# Shaping a nanobody against a HEPN domain protein

The starting design is a nanobody with no reliably predicted way of sitting on its target, a HEPN domain-containing protein from the TACK group of archaea.

Target sequence: MSNTRKIEEKINAIWEKLMQKFPREKESIELLRYYFSEAIRLFEEGSYEMSFLSAYKIIREPTVVDPRQYISDKREGKPSSFSEIRAVLMHSRRRDIQINPKRIRETKTKLPQYTLEVIERAIKFLEKLTLDEYDSH

Starting nanobody: EVQLVESGGGLVQTGGSLRLSCTASGSLLVFLAMGWYRQVPGTQYELVAGINDDDDTGYEDSVKGRFTISRDNAKNTLYLQMNSLKPEDTGMYYCAGKNAFSPSDSWGQGTQVTVSS

A model of the two together, with the target as the first chain:
Amino acid sequence: MSNTRKIEEKINAIWEKLMQKFPREKESIELLRYYFSEAIRLFEEGSYEMSFLSAYKIIREPTVVDPRQYISDKREGKPSSFSEIRAVLMHSRRRDIQINPKRIRETKTKLPQYTLEVIERAIKFLEKLTLDEYDSH
Amino acid sequence: EVQLVESGGGLVQTGGSLRLSCTASGSLLVFLAMGWYRQVPGTQYELVAGINDDDDTGYEDSVKGRFTISRDNAKNTLYLQMNSLKPEDTGMYYCAGKNAFSPSDSWGQGTQVTVSS
């Protein structure tokens, strides 16, 4: 509970900066803000599957240009496996993923941790959007 | 919408080098991920190299160790340094990016790379 409160306080400054920097993207920013707020609310309720899916919409781990598809070592798989976690939760068929009861149970057992990781990844991305091109790192 | 324009392609001999540039009409910071694709006409696009907003990079196995993706956010430019070029690297190279604010990916129009023996 207190962790999600501190996350929300941090992100509120980010939303203000995004609205100032990208005035033509108001509707898109409001949609991202909605997904983030839902991810936090659902996390606090213990609805980790739905929280994960809401936060995932912000990073939308792309199938076309996501460089993590092509990092052979996948940085131990954690950040680069968000799309795998989503596929397991949605029961999606993918050529590179075997979905069975054991994998579903293991994924759901780790969902609270995975959800915090995807939320953190979303915050990192949104924060970088606020930076000037010189200070993007 | 941010537009992407590639340059730097050309004809080069086997073993040679080229540096491709992709210049954006706006900030690269809006991209969750960017990458370089290539295509021989009549074939599917092949993702060659990618970079995300956290500067993690990834490469197709056939170019690993020879190609380097990088970006310069101050110049709104993505680069692909291609060394030790082979005839099989011949193709049209496209810059693409996943925009945080758009449901569609941004694509350039391509730059031709031809590697002769």

All structures here are computed, and each effect reflects a model's assessment of the interface rather than a measurement. Residues are numbered sequentially along each chain, not by an antibody scheme. Every step mutates the working design, the best nanobody so far.

## P103I

What happens when isoleucine replaces a proline in the nanobody's CDR3? P103I is predicted to weaken binding. The swap frees the backbone from proline's ring, but neither version docks convincingly, so contacts cannot explain the result. Proline stays.

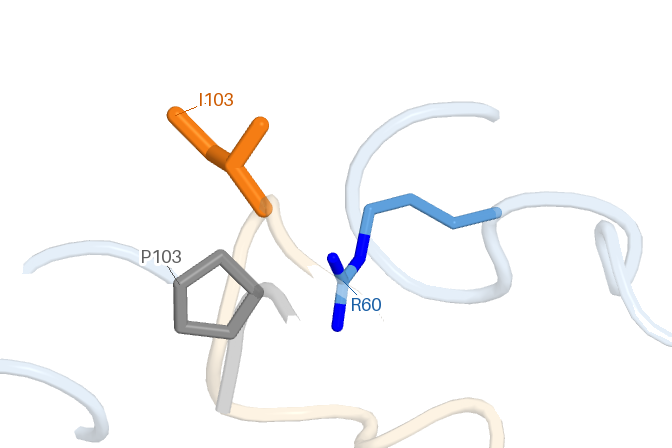
P103I near target R60, with the old side chain gray, the new one orange and target residues blue. Dashes in these pictures mark polar contacts in a single prediction; the description keeps to bonds found in a majority of the models.

## F101Q

How does polar glutamine compare with an aromatic ring in CDR3? F101Q diminishes predicted binding. Losing a large hydrophobic surface could be the cause, though with both placements uncertain this is only a guess. The phenylalanine remains.

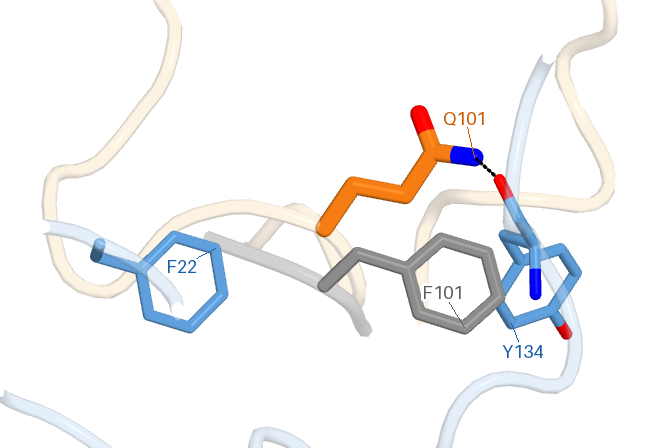
F101Q with target F22 and Y134, the old binder overlaid on the new pose.

## L29V/F101P

What about a smaller side chain in CDR1 together with a proline in CDR3? L29V/F101P is predicted to weaken binding. There is still no dependable pose, and the effects of the two mutations cannot be separated. Neither is kept.

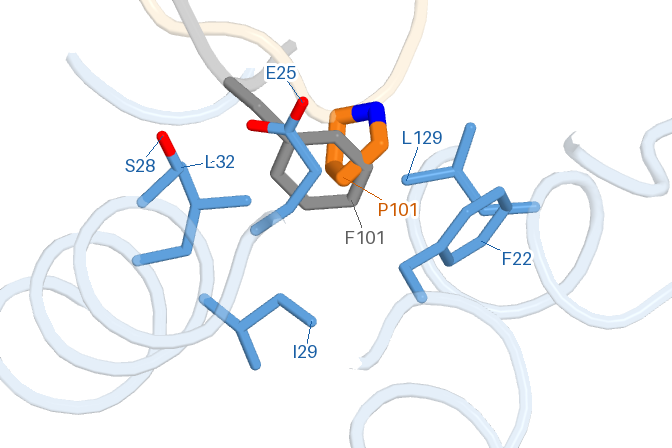
F101P with target F22, E25, S28, I29, L32 and L129.

## S102G

Does removing a CDR3 side chain make a difference? With S102G, predicted binding is essentially unchanged. The flexible glycine only grazes target R60, and the working design keeps its serine.

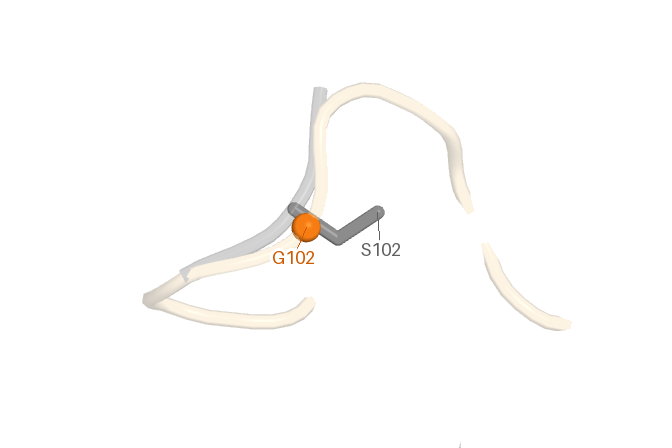
S102G, with no target residue near enough to draw.

## D54L

What follows from trading a negative charge in CDR2 for leucine? D54L is predicted to boost binding. Where the aspartate version had no settled position, the leucine rests against the target's helical R121, K124 and K128.

An acid might seem the natural partner for these basic residues. However, arginine and lysine carry their charges on long hydrocarbon stems, which probably give leucine a surface to lie on. D54L joins the working design.

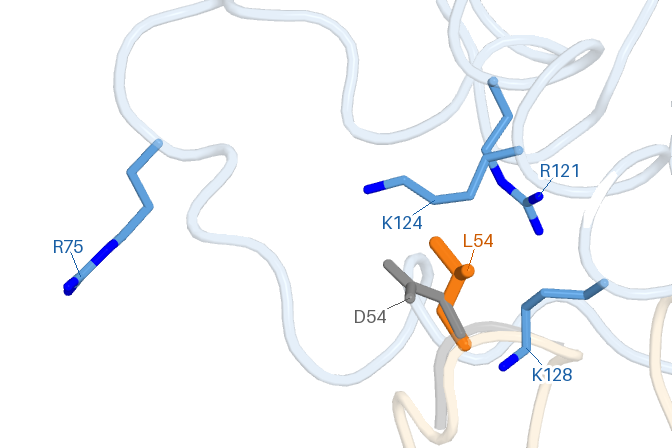
D54L with target R75, R121, K124 and K128.

## A100V

How does a slightly larger side chain fare at this CDR3 position? A100V strengthens predicted binding. Alanine touches target F125 and makes a backbone hydrogen bond to target R60. Valine gives up that bond but reaches target L32 as well as F125. Its extra methyl groups seem to fill the space between these hydrophobic helix residues, and the mutation is carried forward.

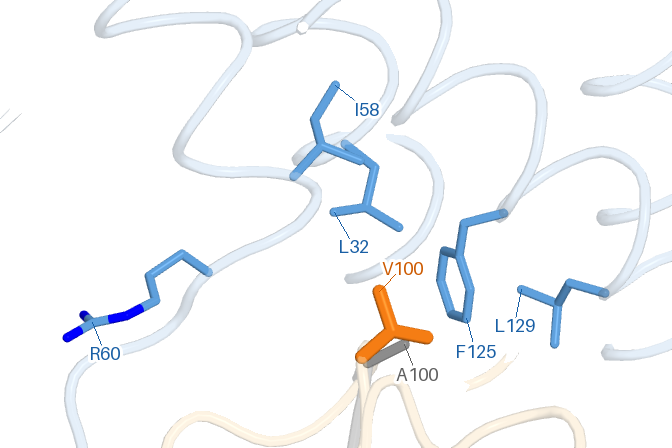
A100V with target L32, I58, R60, F125 and L129.

## L32I

Does it matter where a CDR1 side chain branches? Changing the nanobody's own L32 to isoleucine is predicted to boost binding. Both isomers lie against target I59 and F125, so the visible gains come elsewhere. Nanobody L29 meets target L129, while nanobody D105 contacts target P62 and hydrogen-bonds to the backbone of target T63. The new shape may let the surrounding loops settle more closely. L32I is adopted.

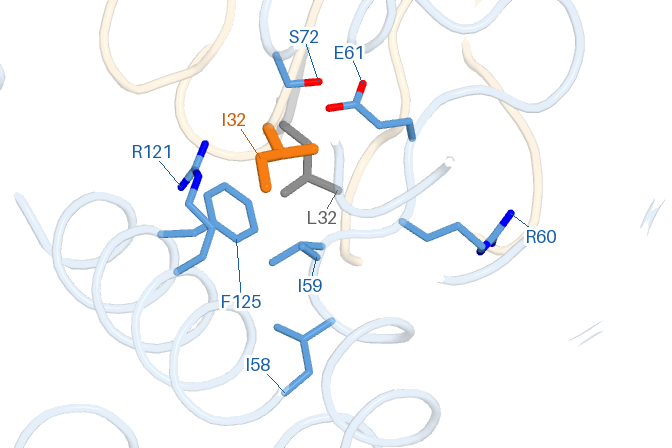
Nanobody L32I with target I58, I59, R60, E61, S72, R121 and F125.

## V100I

What does one more carbon do at nanobody position 100? V100I is predicted to diminish binding. Isoleucine has the same partners as valine, target L32 and F125, but nanobody L29 loses touch with target S136, and nanobody D105 with target P62. The added bulk may nudge the rest of the interface out of place. Valine stays.

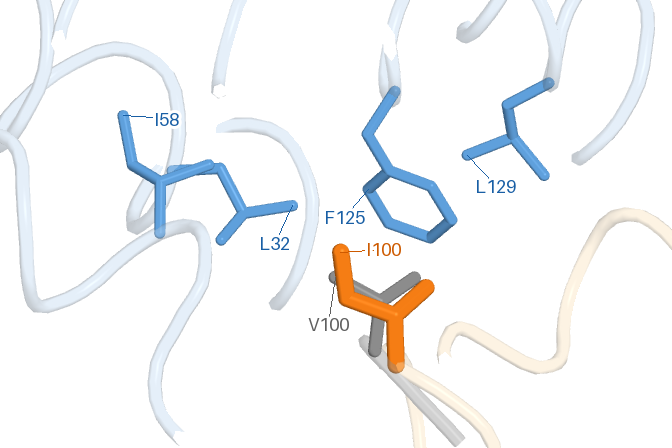
V100I with target L32, I58, F125 and L129.

## V100P

And proline at the same position? V100P sharply weakens predicted binding. Proline still touches target F125 but no longer reaches target L32, and the nanobody shifts. Its S27 leaves target E133, its L29 leaves target L129, and its N73 loses a hydrogen bond to target S136. Although close to valine in size, proline likely imposes an unsuitable shape on the loop. It is discarded.

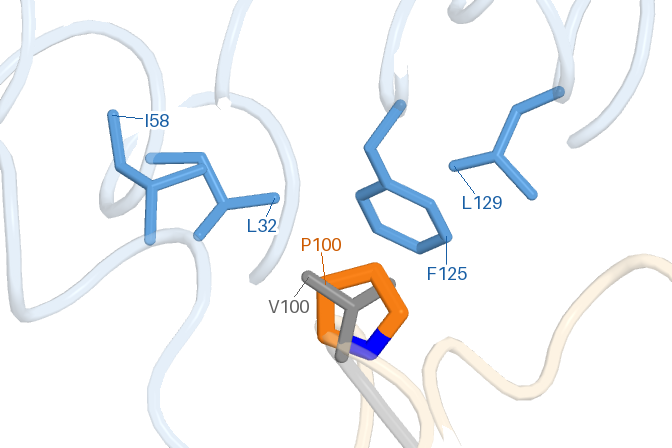
V100P with target L32, I58, F125 and L129.

## N52Q

What comes of lengthening an amide side chain in CDR2? N52Q is predicted to weaken binding substantially. Asparagine just brushes target I71 and R121, whereas glutamine presses against target I71 and S72 and hydrogen-bonds to target R121.

That local gain comes with a rearrangement. Target K128 picks up contacts with nanobody L29 and the backbone of nanobody D53, but loses nanobody L54 and ends up near the positive charge of nanobody R71. Nanobody D105 also lets go of target P62 and T63. These costs appear to outweigh the new bonds, and asparagine is retained.

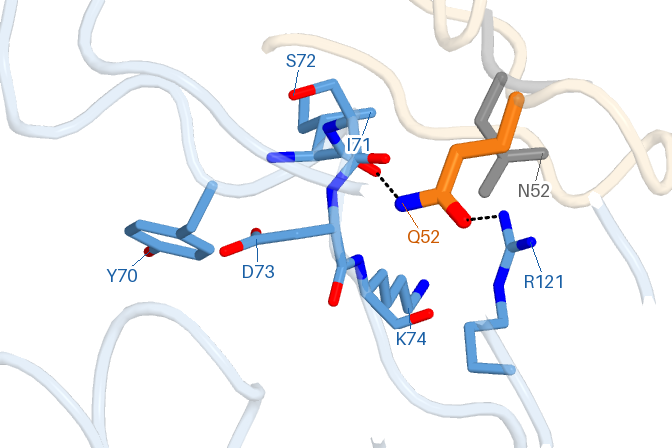
N52Q with target Y70, I71, S72, D73, K74 and R121.

## Y59R

How does arginine compare with tyrosine farther along CDR2? Y59R leaves predicted binding about where it was. Tyrosine only skims target Y70, and arginine finds no lasting partner, suggesting that this position lies at the margin of the interface. The working design is unchanged.

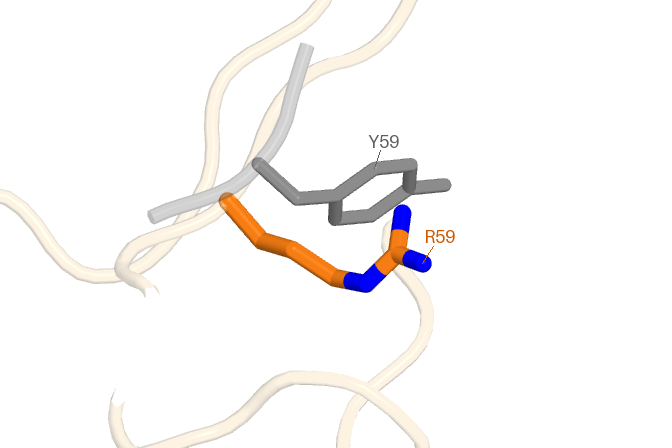
Y59R, with no target residue within drawing range.

## L29R/P103D

What happens with a positive charge in CDR1 and a negative one in CDR3? L29R/P103D is predicted to strengthen binding. Leucine at nanobody position 29 lies against target L129, E133 and S136. Arginine keeps L129, adds L131, and hydrogen-bonds to the target backbone at L131 and D132, despite sitting near the like charge of target K21. At position 103, a glancing proline contact with target R60 becomes an aspartate salt bridge.

Nanobody D53 also gains contact with target K128, and the backbone of nanobody S102 bonds to target R60. In exchange, nanobody N73 loses its bond to target S136, and nanobody F101 leaves target L129. Either mutation could account for the gain, and both are carried forward.

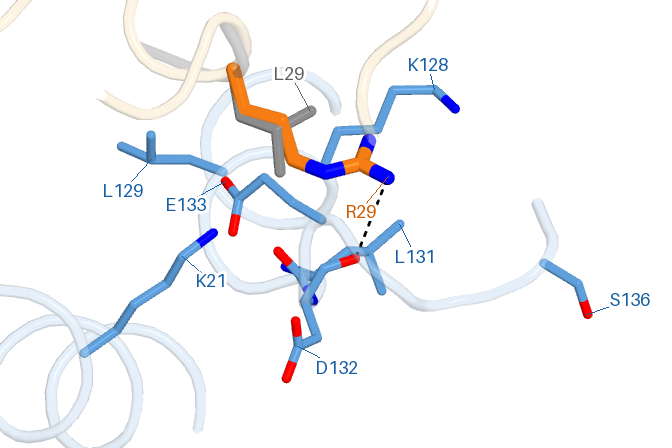
L29R with target K21, K128, L129, L131, D132, E133 and S136.

## V100I alongside R29 and D103

How does isoleucine behave in this changed background? V100I again diminishes predicted binding. It keeps valine's contacts with target L32 and F125, while others slip: nanobody I32 with target R121, nanobody D53 with target K128, and the hydrogen bond from nanobody D105 to target T63. The repeat supports the idea that room here is limited, and valine remains.

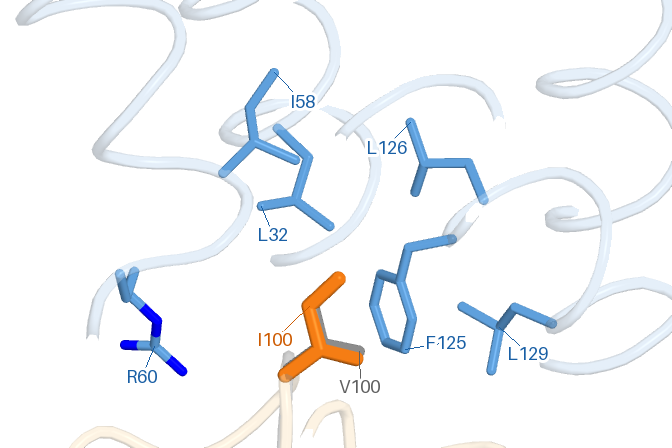
V100I with target L32, I58, R60, F125, L126 and L129.

## R29K

What changes if lysine supplies the positive charge in CDR1? R29K is predicted to diminish binding greatly. Lysine keeps the hydrogen bond to the backbone of target L131, but loses the one to target D132 and the packing against target L129 and L131. Nanobody F101 regains target L129, while nanobody S27 releases target E133 and nanobody D53 releases target K128.

Charge alone seems insufficient. Arginine's broad, flat tip can donate hydrogen bonds to neighboring backbone groups in a way lysine may not match. Arginine is kept.

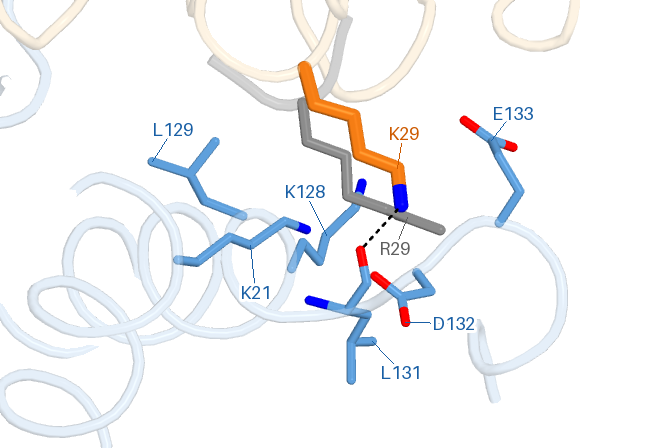
R29K with target K21, K128, L129, L131, D132 and E133.

## R29S

What about a short, uncharged residue there? Predicted binding weakens markedly with R29S. Serine makes only faint contact with target F125 and L129, arginine's backbone bonds vanish, and the nanobody repositions. Its K98 meets target E61 and its F101 meets target L129, but its S27, V30 and D53 lose target E133, L129 and K128, respectively. Serine is probably too short to hold this edge of the site, so arginine stays.

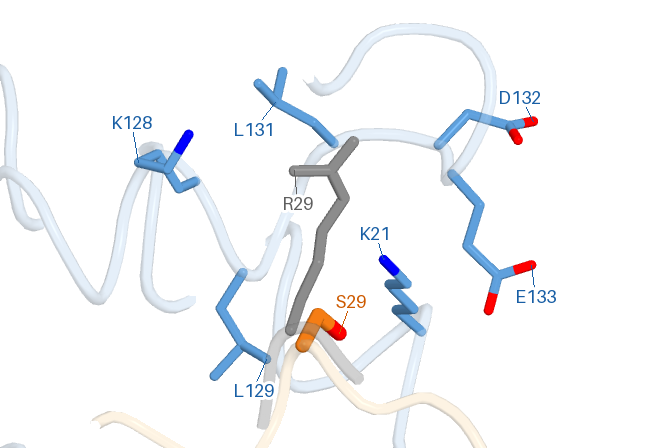
R29S with target K21, K128, L129, L131, D132 and E133.

## The resulting design

The best design overall carries L29R/L32I/D54L/A100V/P103D. It is predicted to bind far more strongly than the start, with moderate confidence in the modelled interface.

Final nanobody: EVQLVESGGGLVQTGGSLRLSCTASGSLRVFIAMGWYRQVPGTQYELVAGINDLDDTGYEDSVKGRFTISRDNAKNTLYLQMNSLKPEDTGMYYCAGKNVFSDSDSWGQGTQVTVSS

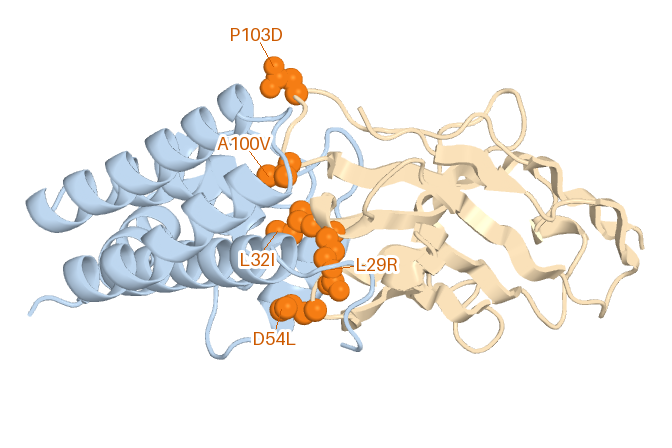
The final complex, with the target pale blue, the nanobody pale orange and the mutated side chains as orange spheres.

## What this target wants

The predictions favor closely fitted hydrophobic residues over the target's helices. Nanobody V100 sits against target L32 and F125, and nanobody I32 against target I59, R121 and F125. The nanobody's F101 covers target F22, E25, S28, I29 and L32, while its V30 meets target F22 and L129. Along the target's R121, K124 and K128, leucine is favored at nanobody position 54, beside a D53 that forms a salt bridge with R121.

The target's loops take more polar partners. Nanobody R29 grips the backbone of target L131 and D132, and nanobody S27 bonds to target E133. Nanobody D103 pairs with target R60, although its benefit is never isolated, and nanobody D105 bonds to target T63. Framework residues Y37, L47 and W107 of the nanobody cover target V64 and V65.

On the nanobody, the predictions argue against isoleucine or proline at 100, lysine or serine at 29, and glutamine at 52. They also lean against replacing F101, though that evidence comes from uncertain poses. Throughout, they favor side chains that fit their own spot while leaving the rest of the interface seated.